# Designing a minibinder for a bacterial SnoaL-like protein

A loop tryptophan, flanked by a glycine and a glutamine, is the landmark of this site on a bacterial SnoaL-like domain-containing protein. Nearby strands offer a mixture of hydrophobic and charged side chains.

Target sequence: MTADRQELLRSLYAAFNARDIDTVVAAMSPDVDWPNGWQGGRVVGHEAVRRNWERQWAEIRPTVRPTAFSEREDGSLEVTVHQVVRDPSGALLDRTDVRHVYAFDGDLVGRMDVET

Starting binder, 84 residues long: QSIADMTPEEKRARVERLLRELERLLEEAAAAVAAGHHHHHHLTEAEVRQYKSLLRYTKNFEWLGDDRKIELLEEAVRILRARQ

Predicted complex (target, then binder):
């Protein structure tokens, strides 16, 4: 069991919900490979991740809560995430569960994939 | 046909049709608001804005699977048709 990684990810979801981008990207490798959540594809590196989230938050405001963790056979960490999405005025758009799959580069997050 | 029985291609096509229909309904609703129609069964300005946000969310948010997009869009279209 990867309890330290699980605790790290819980803290990163809390930081994301607080819009504390600096804390979140500090836990990622410099060449982190992250999904572009707004128009598809992927982004690489801390600045690209930051810009992707800033663009997303101009349109929607997701809040994410991890509800379950499991380790896959390849060592990646799967997180079930309850996602509440509001528009910038605070109106509710959606509540849904998605899966996040993390691959680590040493102690840092190296890649994330969203599975739906 | 249930969502579970659709191929990914069929789901994408359904999403595209629903997006076009929602767009059409919202243009009609926005025009009614702009014309000063304040009937109790028409959408308010705030409701129009909220459904426009839902349209952008379902159209652009690639982390949302097509099953969930279809659920959201079908409900929105159903509501707007009832309110037109």
């Amino acid at each position: 069991m990867t309890a330290d990684r699980q605790e790290l990810l819980r803290s990163l979801y809390a930081a994301f919900n607080a819009r504390d981008i600096d804390t979140v990207v500090a836990a990622m490798s410099p060449d982190v490979d992250w999904p572009n959540g707004w128009q598809g594809g992927r982004v690489v590196g801390h600045e690209a991740v930051r810009r992707n989230w800033e663009r997303q938050w101009a349109e929607i405001r997701p809040t994410v809560r991890p509800t379950a963790f499991s380790e896959r056979e390849d060592g990646s960490l799967e997180v079930t995430v309850h996602q509440v999405v509001r528009d910038p005025s605070g109106a509710l758009l959606d509540r849904t569960d998605v899966r996040h799959v993390y691959a680590f580069d040493g102690d840092l997050v190296g890649r994330m994939d969203v599975e739906t | 046909q249930s969502i579970a029985d659709m191929t990914p291609e069929e789901k994408r096509a359904r999403v595209e049709r629903l997006l076009r229909e929602l767009e059409r309904l919202l243009e009609e609703a926005a025009a009614a608001v702009a014309a000063g129609h304040h009937h109790h069964h028409h959408l308010t300005e705030a409701e129009v804005r909220q459904y426009k946000s839902l349209l952008r969310y379902t159209k652009n948010f690639e982390w949302l699977g097509d099953d969930r997009k279809i659920e959201l869009l079908e409900e929105a279209v159903r509501i707007l048709r009832a309110r037109q």

All structures and binding effects here are computed predictions, and experiments might show something different.

The binder meets the target with its second helix, the following loop and part of its third helix. Each trial edits the best design so far and is compared with it. Edits are carried forward only where stated.

## The binder loop and its supporting helices

Trial 1 combines L54F in helix 2 with F61L in the loop, and the pair is predicted to impair binding. Beforehand, binder L54 only grazes target L93, while binder F61 rests against target G37, W38, I60 and Q83. The variant cannot be placed reliably on the target, so its contacts are unknown. Either the added bulk at 54 or the changed shape at 61 could be responsible.

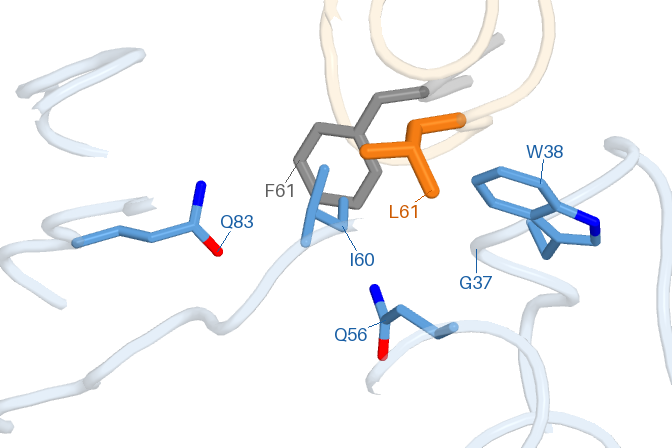
F61L is shown beside target G37, W38, Q56, I60 and Q83, with the old side chain gray, the new one orange and target residues blue. These views use one predicted model apiece and draw its polar contacts as dashes; the text goes by what most predictions agree on, which may be fewer bonds.

Trial 2 makes G65A in the loop and leaves predicted binding about the same. The glycine brushes target T116, and alanine adds faint contact with V98, V114 and E115. The binder also shifts: its R56 loses a salt bridge to target E59, while its N60 gains hydrogen bonds to target Q56 and E59. These exchanges may roughly cancel.

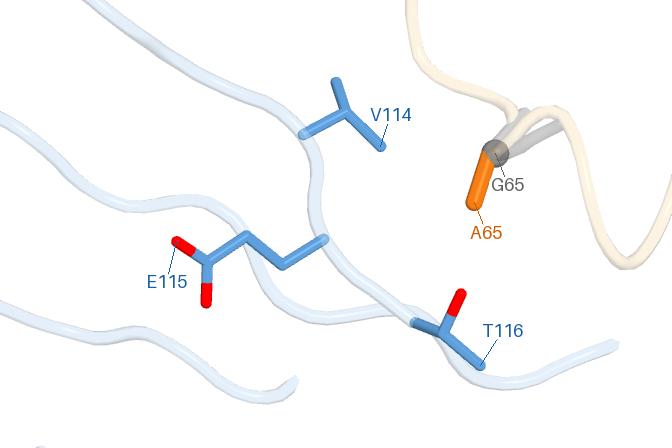
G65A appears near target V114, E115 and T116, with the old binder laid onto the new pose.

In trial 3, V33E makes no appreciable difference to predicted binding. This helix 1 position has no lasting contact with the target as either valine or glutamate, which probably explains why a new charge matters so little.

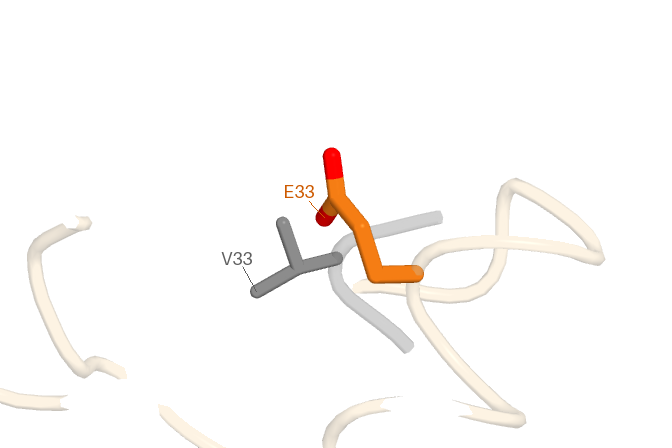
V33E is shown with the old binder laid onto the new pose and no target residue close enough to draw.

Trial 4, W63T in the loop, brings a large predicted loss. The tryptophan lies against target P35, N36, G37, M112 and V114 and hydrogen-bonds to the backbone of N36. With threonine, no dependable binding arrangement emerges. A short, branched side chain probably cannot cover this largely nonpolar patch as a flat ring does.

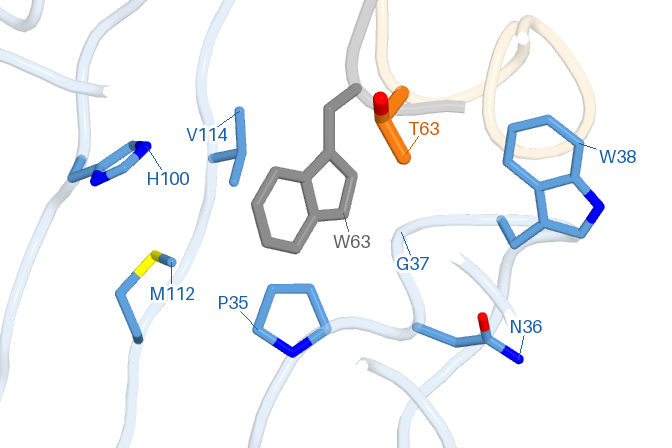
W63T is laid onto the earlier design's pose, among target residues including P35, N36, G37, M112 and V114.

Trial 5 makes the neighboring edit E62S, for a predicted gain. Both residues form a backbone-to-backbone hydrogen bond with target G37. Where glutamate leans on target Q39 and G40, serine hydrogen-bonds to the backbone of G40. Binder W63 also picks up target W34, H100 and a hydrogen bond to the P35 backbone, although binder F61 loses contact with G37. A small hydroxyl side chain plausibly suits the accessible backbone of this glycine-rich target loop. E62S is carried forward.

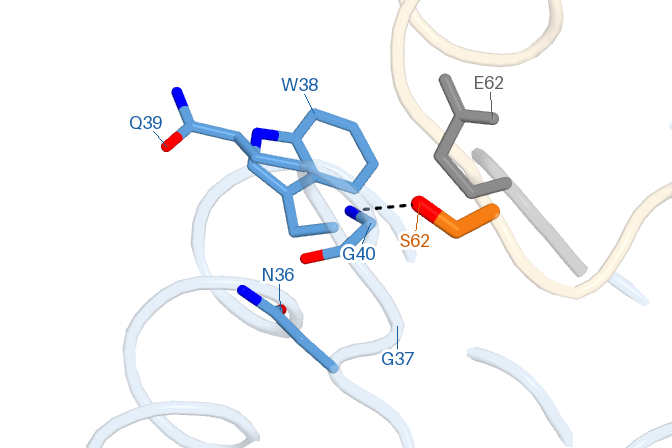
E62S is shown alongside target N36, G37, W38, Q39 and G40.

## The aromatic residues of helix 2 and the loop

Trial 6 pairs Y57I with W63K and is predicted to impair binding greatly. Binder Y57, on helix 2, nestles against target I60, V85, L93 and D94 and hydrogen-bonds to D94. Isoleucine has neither its ring nor its hydroxyl, and lysine brings a flexible, charged chain to the patch that W63 covers. The variant has no reliable docking position, and the two effects cannot be separated.

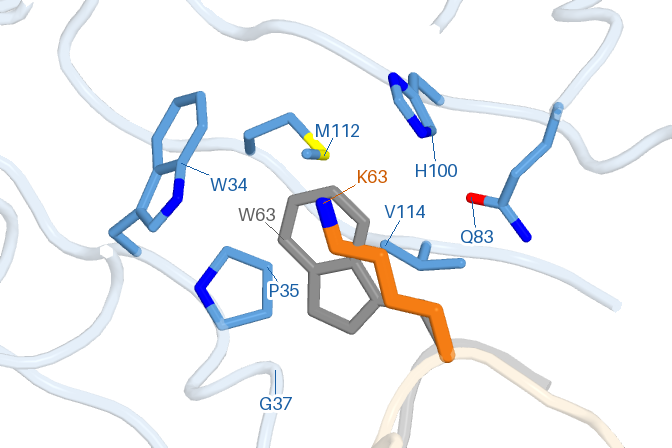
W63K is laid onto the earlier design's pose near target W34, P35, G37, H100, M112 and V114.

For trial 7, Y57H and S62H together give a large predicted loss. Histidine keeps a ring at 57, but a shorter, more polar one that may not span the hydrophobic patch and reach target D94. At 62, it puts a bulkier group where serine bonds to the target backbone. The bound structure is too uncertain to tell which matters more.

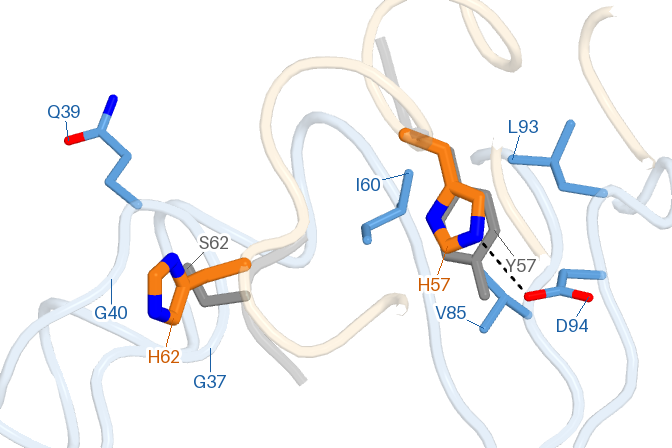
Y57H and S62H are drawn with target G37, Q39, G40, I60, V85, L93 and D94.

Trial 8 introduces Y57N and W63K, and the predicted loss is again large. Both aromatic side chains give way to polar ones, presumably sacrificing cover over target I60 and V85 on one side and P35 and V114 on the other. No trustworthy complex results, and neither edit can be blamed alone.

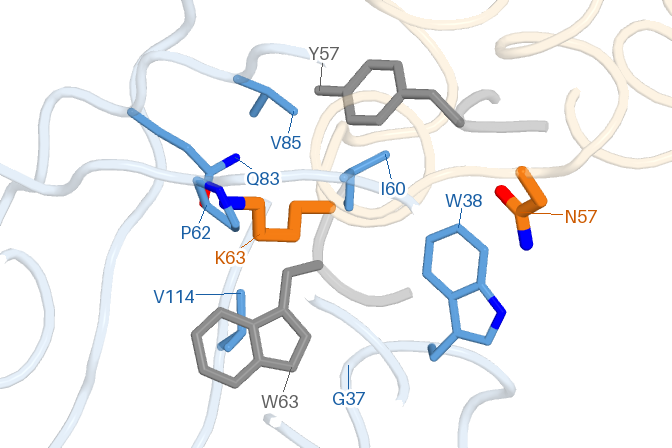
W63K and Y57N are laid onto the earlier design's pose near target G37, W38, I60, Q83, V85 and V114.

With F61Q in trial 9, predicted binding is essentially unchanged. Phenylalanine sits against target W38, Q56, I60 and Q83, whereas glutamine only skims that area. Binder S62 loses its bond to target G40, and binder W63 trades W34 and its P35 hydrogen bond for contacts with Q83, T96 and V98. Despite looking well packed, the ring at 61 appears dispensable.

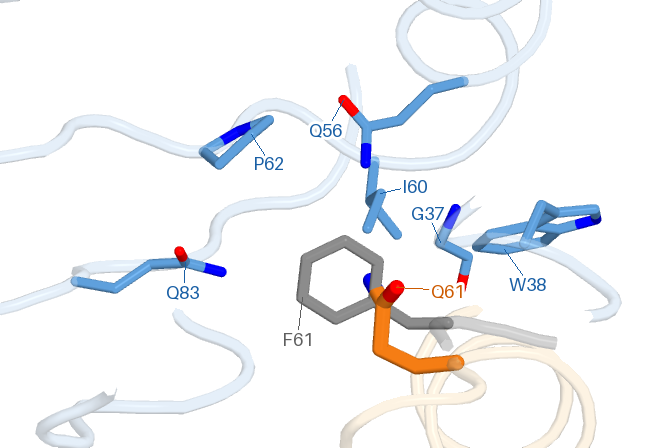
F61Q is shown with target G37, W38, Q56, I60, P62 and Q83.

Trial 10 makes Y57V alone, which is predicted to impair binding severely. The variant finds no convincing placement. Valine is hydrophobic, but it is probably too short to fill the space by target I60, V85 and L93, and its side chain cannot hydrogen-bond to D94. This isolates the importance of the tyrosine, without separating the roles of its ring and hydroxyl.

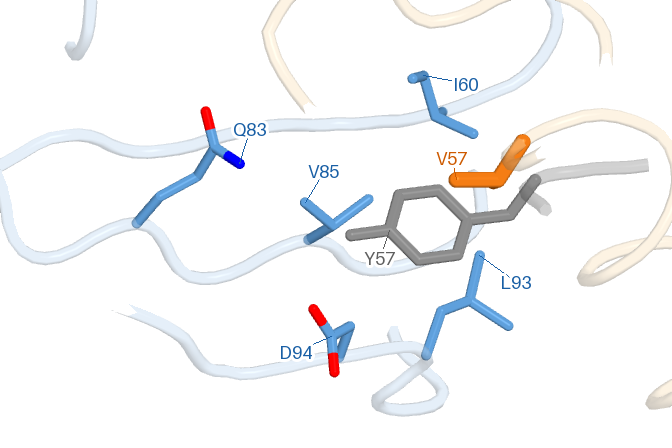
Y57V appears with target I60, Q83, V85, L93 and D94.

## Helix 3 and the loop that precedes it

Trial 11 puts L72P into helix 3, at a large predicted loss. The leucine lies against target D94, and with proline the binder's placement becomes uncertain. Proline lacks the backbone NH needed for helical hydrogen bonding, so it may distort the helix as well as remove the contact.

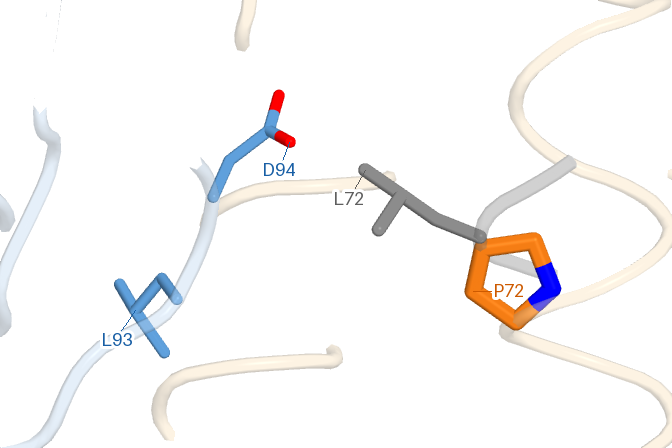
L72P is shown near target L93 and D94.

In trial 12, L72F is also predicted to impair binding sharply. Phenylalanine is nonpolar like leucine, yet no well-defined complex emerges. Its larger, rigid ring may fit poorly beside target D94 or within the binder itself, suggesting that shape matters here.

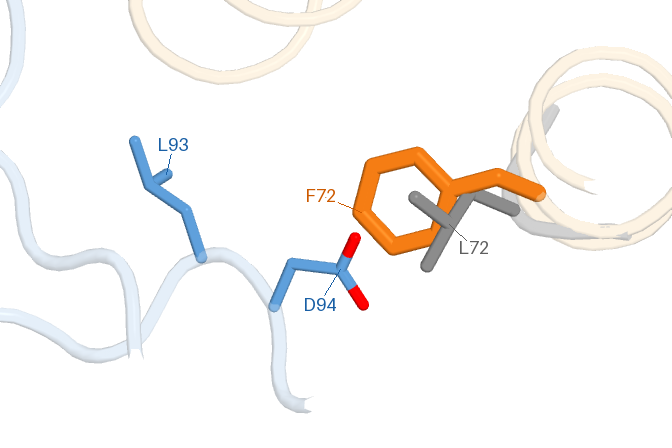
L72F is drawn beside target L93 and D94.

Trial 13, L72D, produces another large predicted loss. In place of leucine's neutral contact, the aspartate sets a negative charge close to that of target D94. Repulsion is a likely contributor. Taken together, the three substitutions suggest a need for an uncharged, helix-friendly residue of about leucine's size.

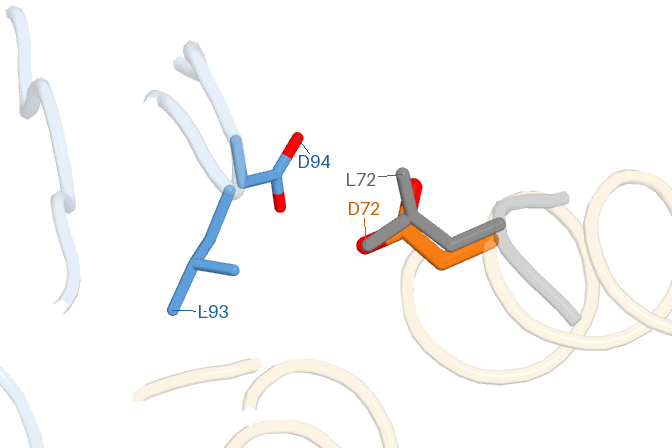
L72D appears next to target L93 and D94.

Trial 14 combines S2P, near the binder's N terminus, with F61K in the loop, and predicted binding holds about level. Position 2 makes no persistent target contact before or after. Lysine at 61 keeps contact with target W38 and hydrogen-bonds to Q56. Elsewhere, binder L54 takes over from Y57 against target L93, and hydrogen bonds to target D87 and G40 disappear. Position 61 again seems to tolerate a polar residue.

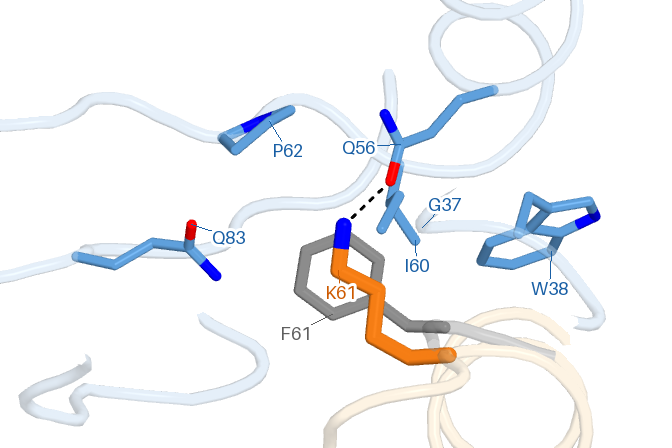
F61K is shown among target G37, W38, Q56, I60, P62 and Q83.

Trial 15 makes R68S in helix 3 and is predicted to impair binding. Arginine lies along target D94 and T96 and forms a salt bridge with D94, while serine makes no lasting contact. Binder W63 also loses some of its contacts. New packing by binder L54 and F61 apparently does not compensate.

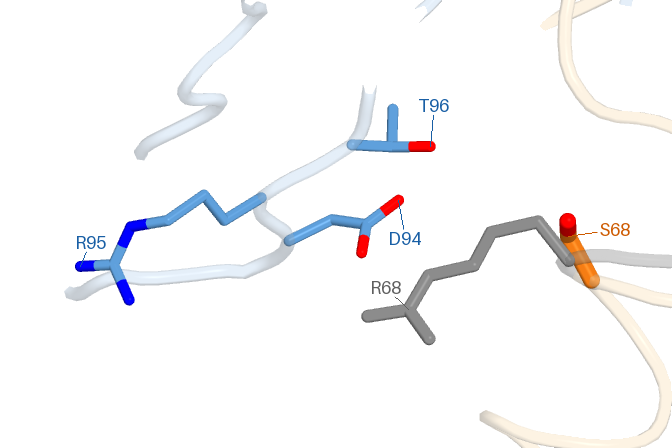
R68S is drawn with target D94, R95 and T96.

R68N, in trial 16, likewise gives a predicted loss. Asparagine hydrogen-bonds to target T96, but the salt bridge is gone, as are the binder loop's bonds to the backbone of target G40 and P35. Both replacements at 68 are shorter and neutral, which points to the value of a positive charge that reaches D94.

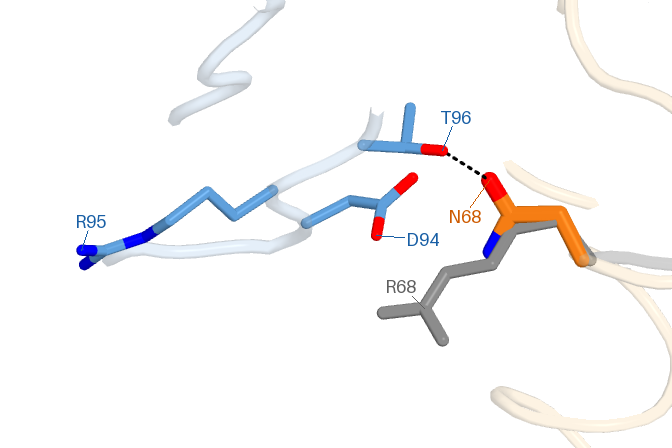
R68N is shown beside target D94, R95 and T96.

## Along helix 2 and into the loop

Trial 17 makes Q50K in helix 2 and is predicted to improve binding. Lysine rests on target A91 just as glutamine does, and binder L54 now settles against target L93. The positive charge might suit a region containing target D87, but no new salt bridge appears, so the contacts explain the gain only partly. Q50K joins E62S in the best design so far.

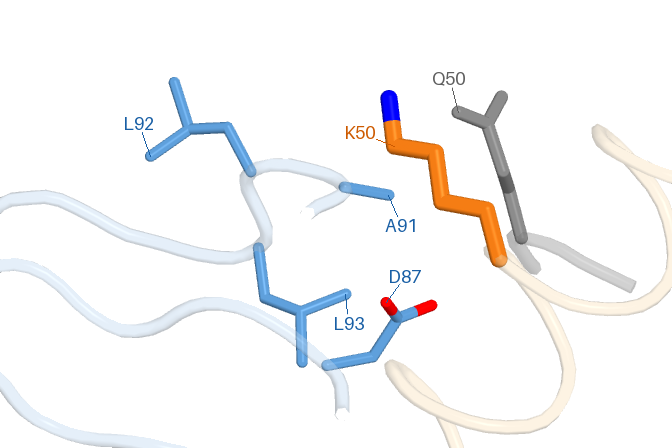
Q50K appears with target D87, A91, L92 and L93.

Trial 18, N60V at the end of helix 2, leads to a predicted loss. Asparagine lies against target W38 and Q39, and its backbone bonds to that of Q39. Valine instead meets target Q56, E59 and I60 as the binder shifts. The loop gains some contacts, but binder K50 leaves target A91 and binder S53 leaves D87. A nonpolar, branched residue here may favor a position that serves the rest of the helix less well.

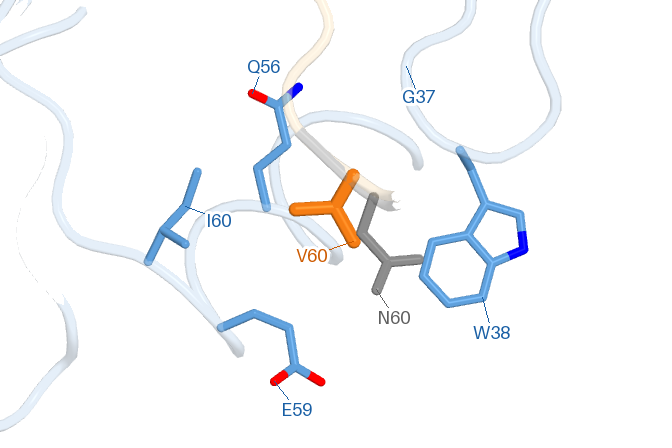
N60V is shown near target G37, W38, Q56, E59 and I60, with the old binder laid onto the new pose.

Trial 19 pairs F61D with W63H, for a predicted gain. Aspartate only brushes target G37, W38 and I60, where phenylalanine packs closely. Histidine keeps a ring against target P35 and V114 but gives up G37, H100 and M112, and binder N60 loses its contacts with target Q39. These reduced contacts do not explain the improvement, and neither edit can take the credit alone. Both are carried forward.

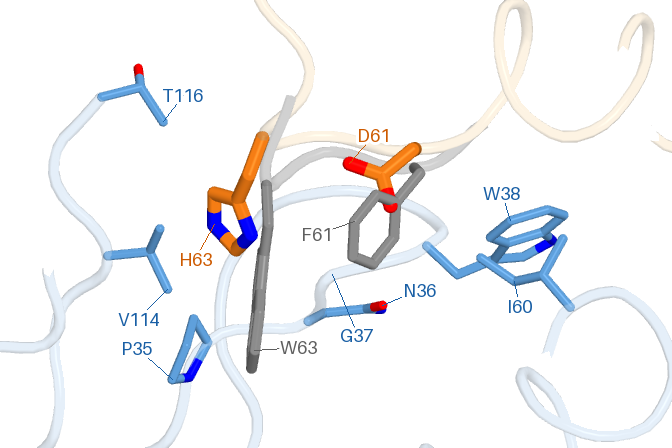
W63H and F61D are drawn with target P35, N36, G37, W38, I60, V114 and T116.

## The whole interface

The best design overall comes from trial 19 and carries Q50K, F61D, E62S and W63H. It shows a large predicted gain over the starting binder, and its interface is modelled with confidence.

Final sequence: QSIADMTPEEKRARVERLLRELERLLEEAAAAVAAGHHHHHHLTEAEVRKYKSLLRYTKNDSHLGDDRKIELLEEAVRILRARQ

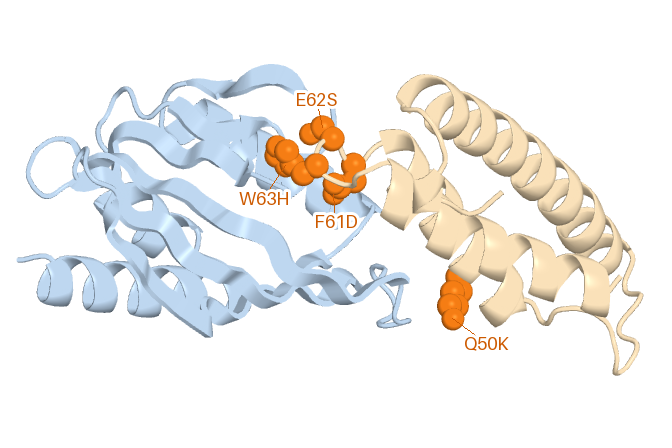
The final complex is shown with the target pale blue, the binder pale orange and side chains that differ from the start as orange spheres.

The predictions favor a binder that surrounds target D94 with complementary chemistry. Tyrosine at 57 hydrogen-bonds to it while covering target I60, V85 and L93, arginine at 68 supplies the opposite charge, and leucine at 72 fits alongside. On helix 2, lysine is preferred to glutamine at 50, and asparagine to valine at 60, next to target W38.

In the binder loop, the predictions favor a small hydrogen-bonding residue at 62 and a flat ring at 63 over target P35 and V114. Histidine serves at 63, though it is tested only alongside D61. Position 61 accepts several polar side chains and need not be aromatic. The changes to avoid are shortening Y57, replacing the ring at 63 with a small branched residue, removing the charge at 68, and putting proline, a bulky ring or a negative charge at 72.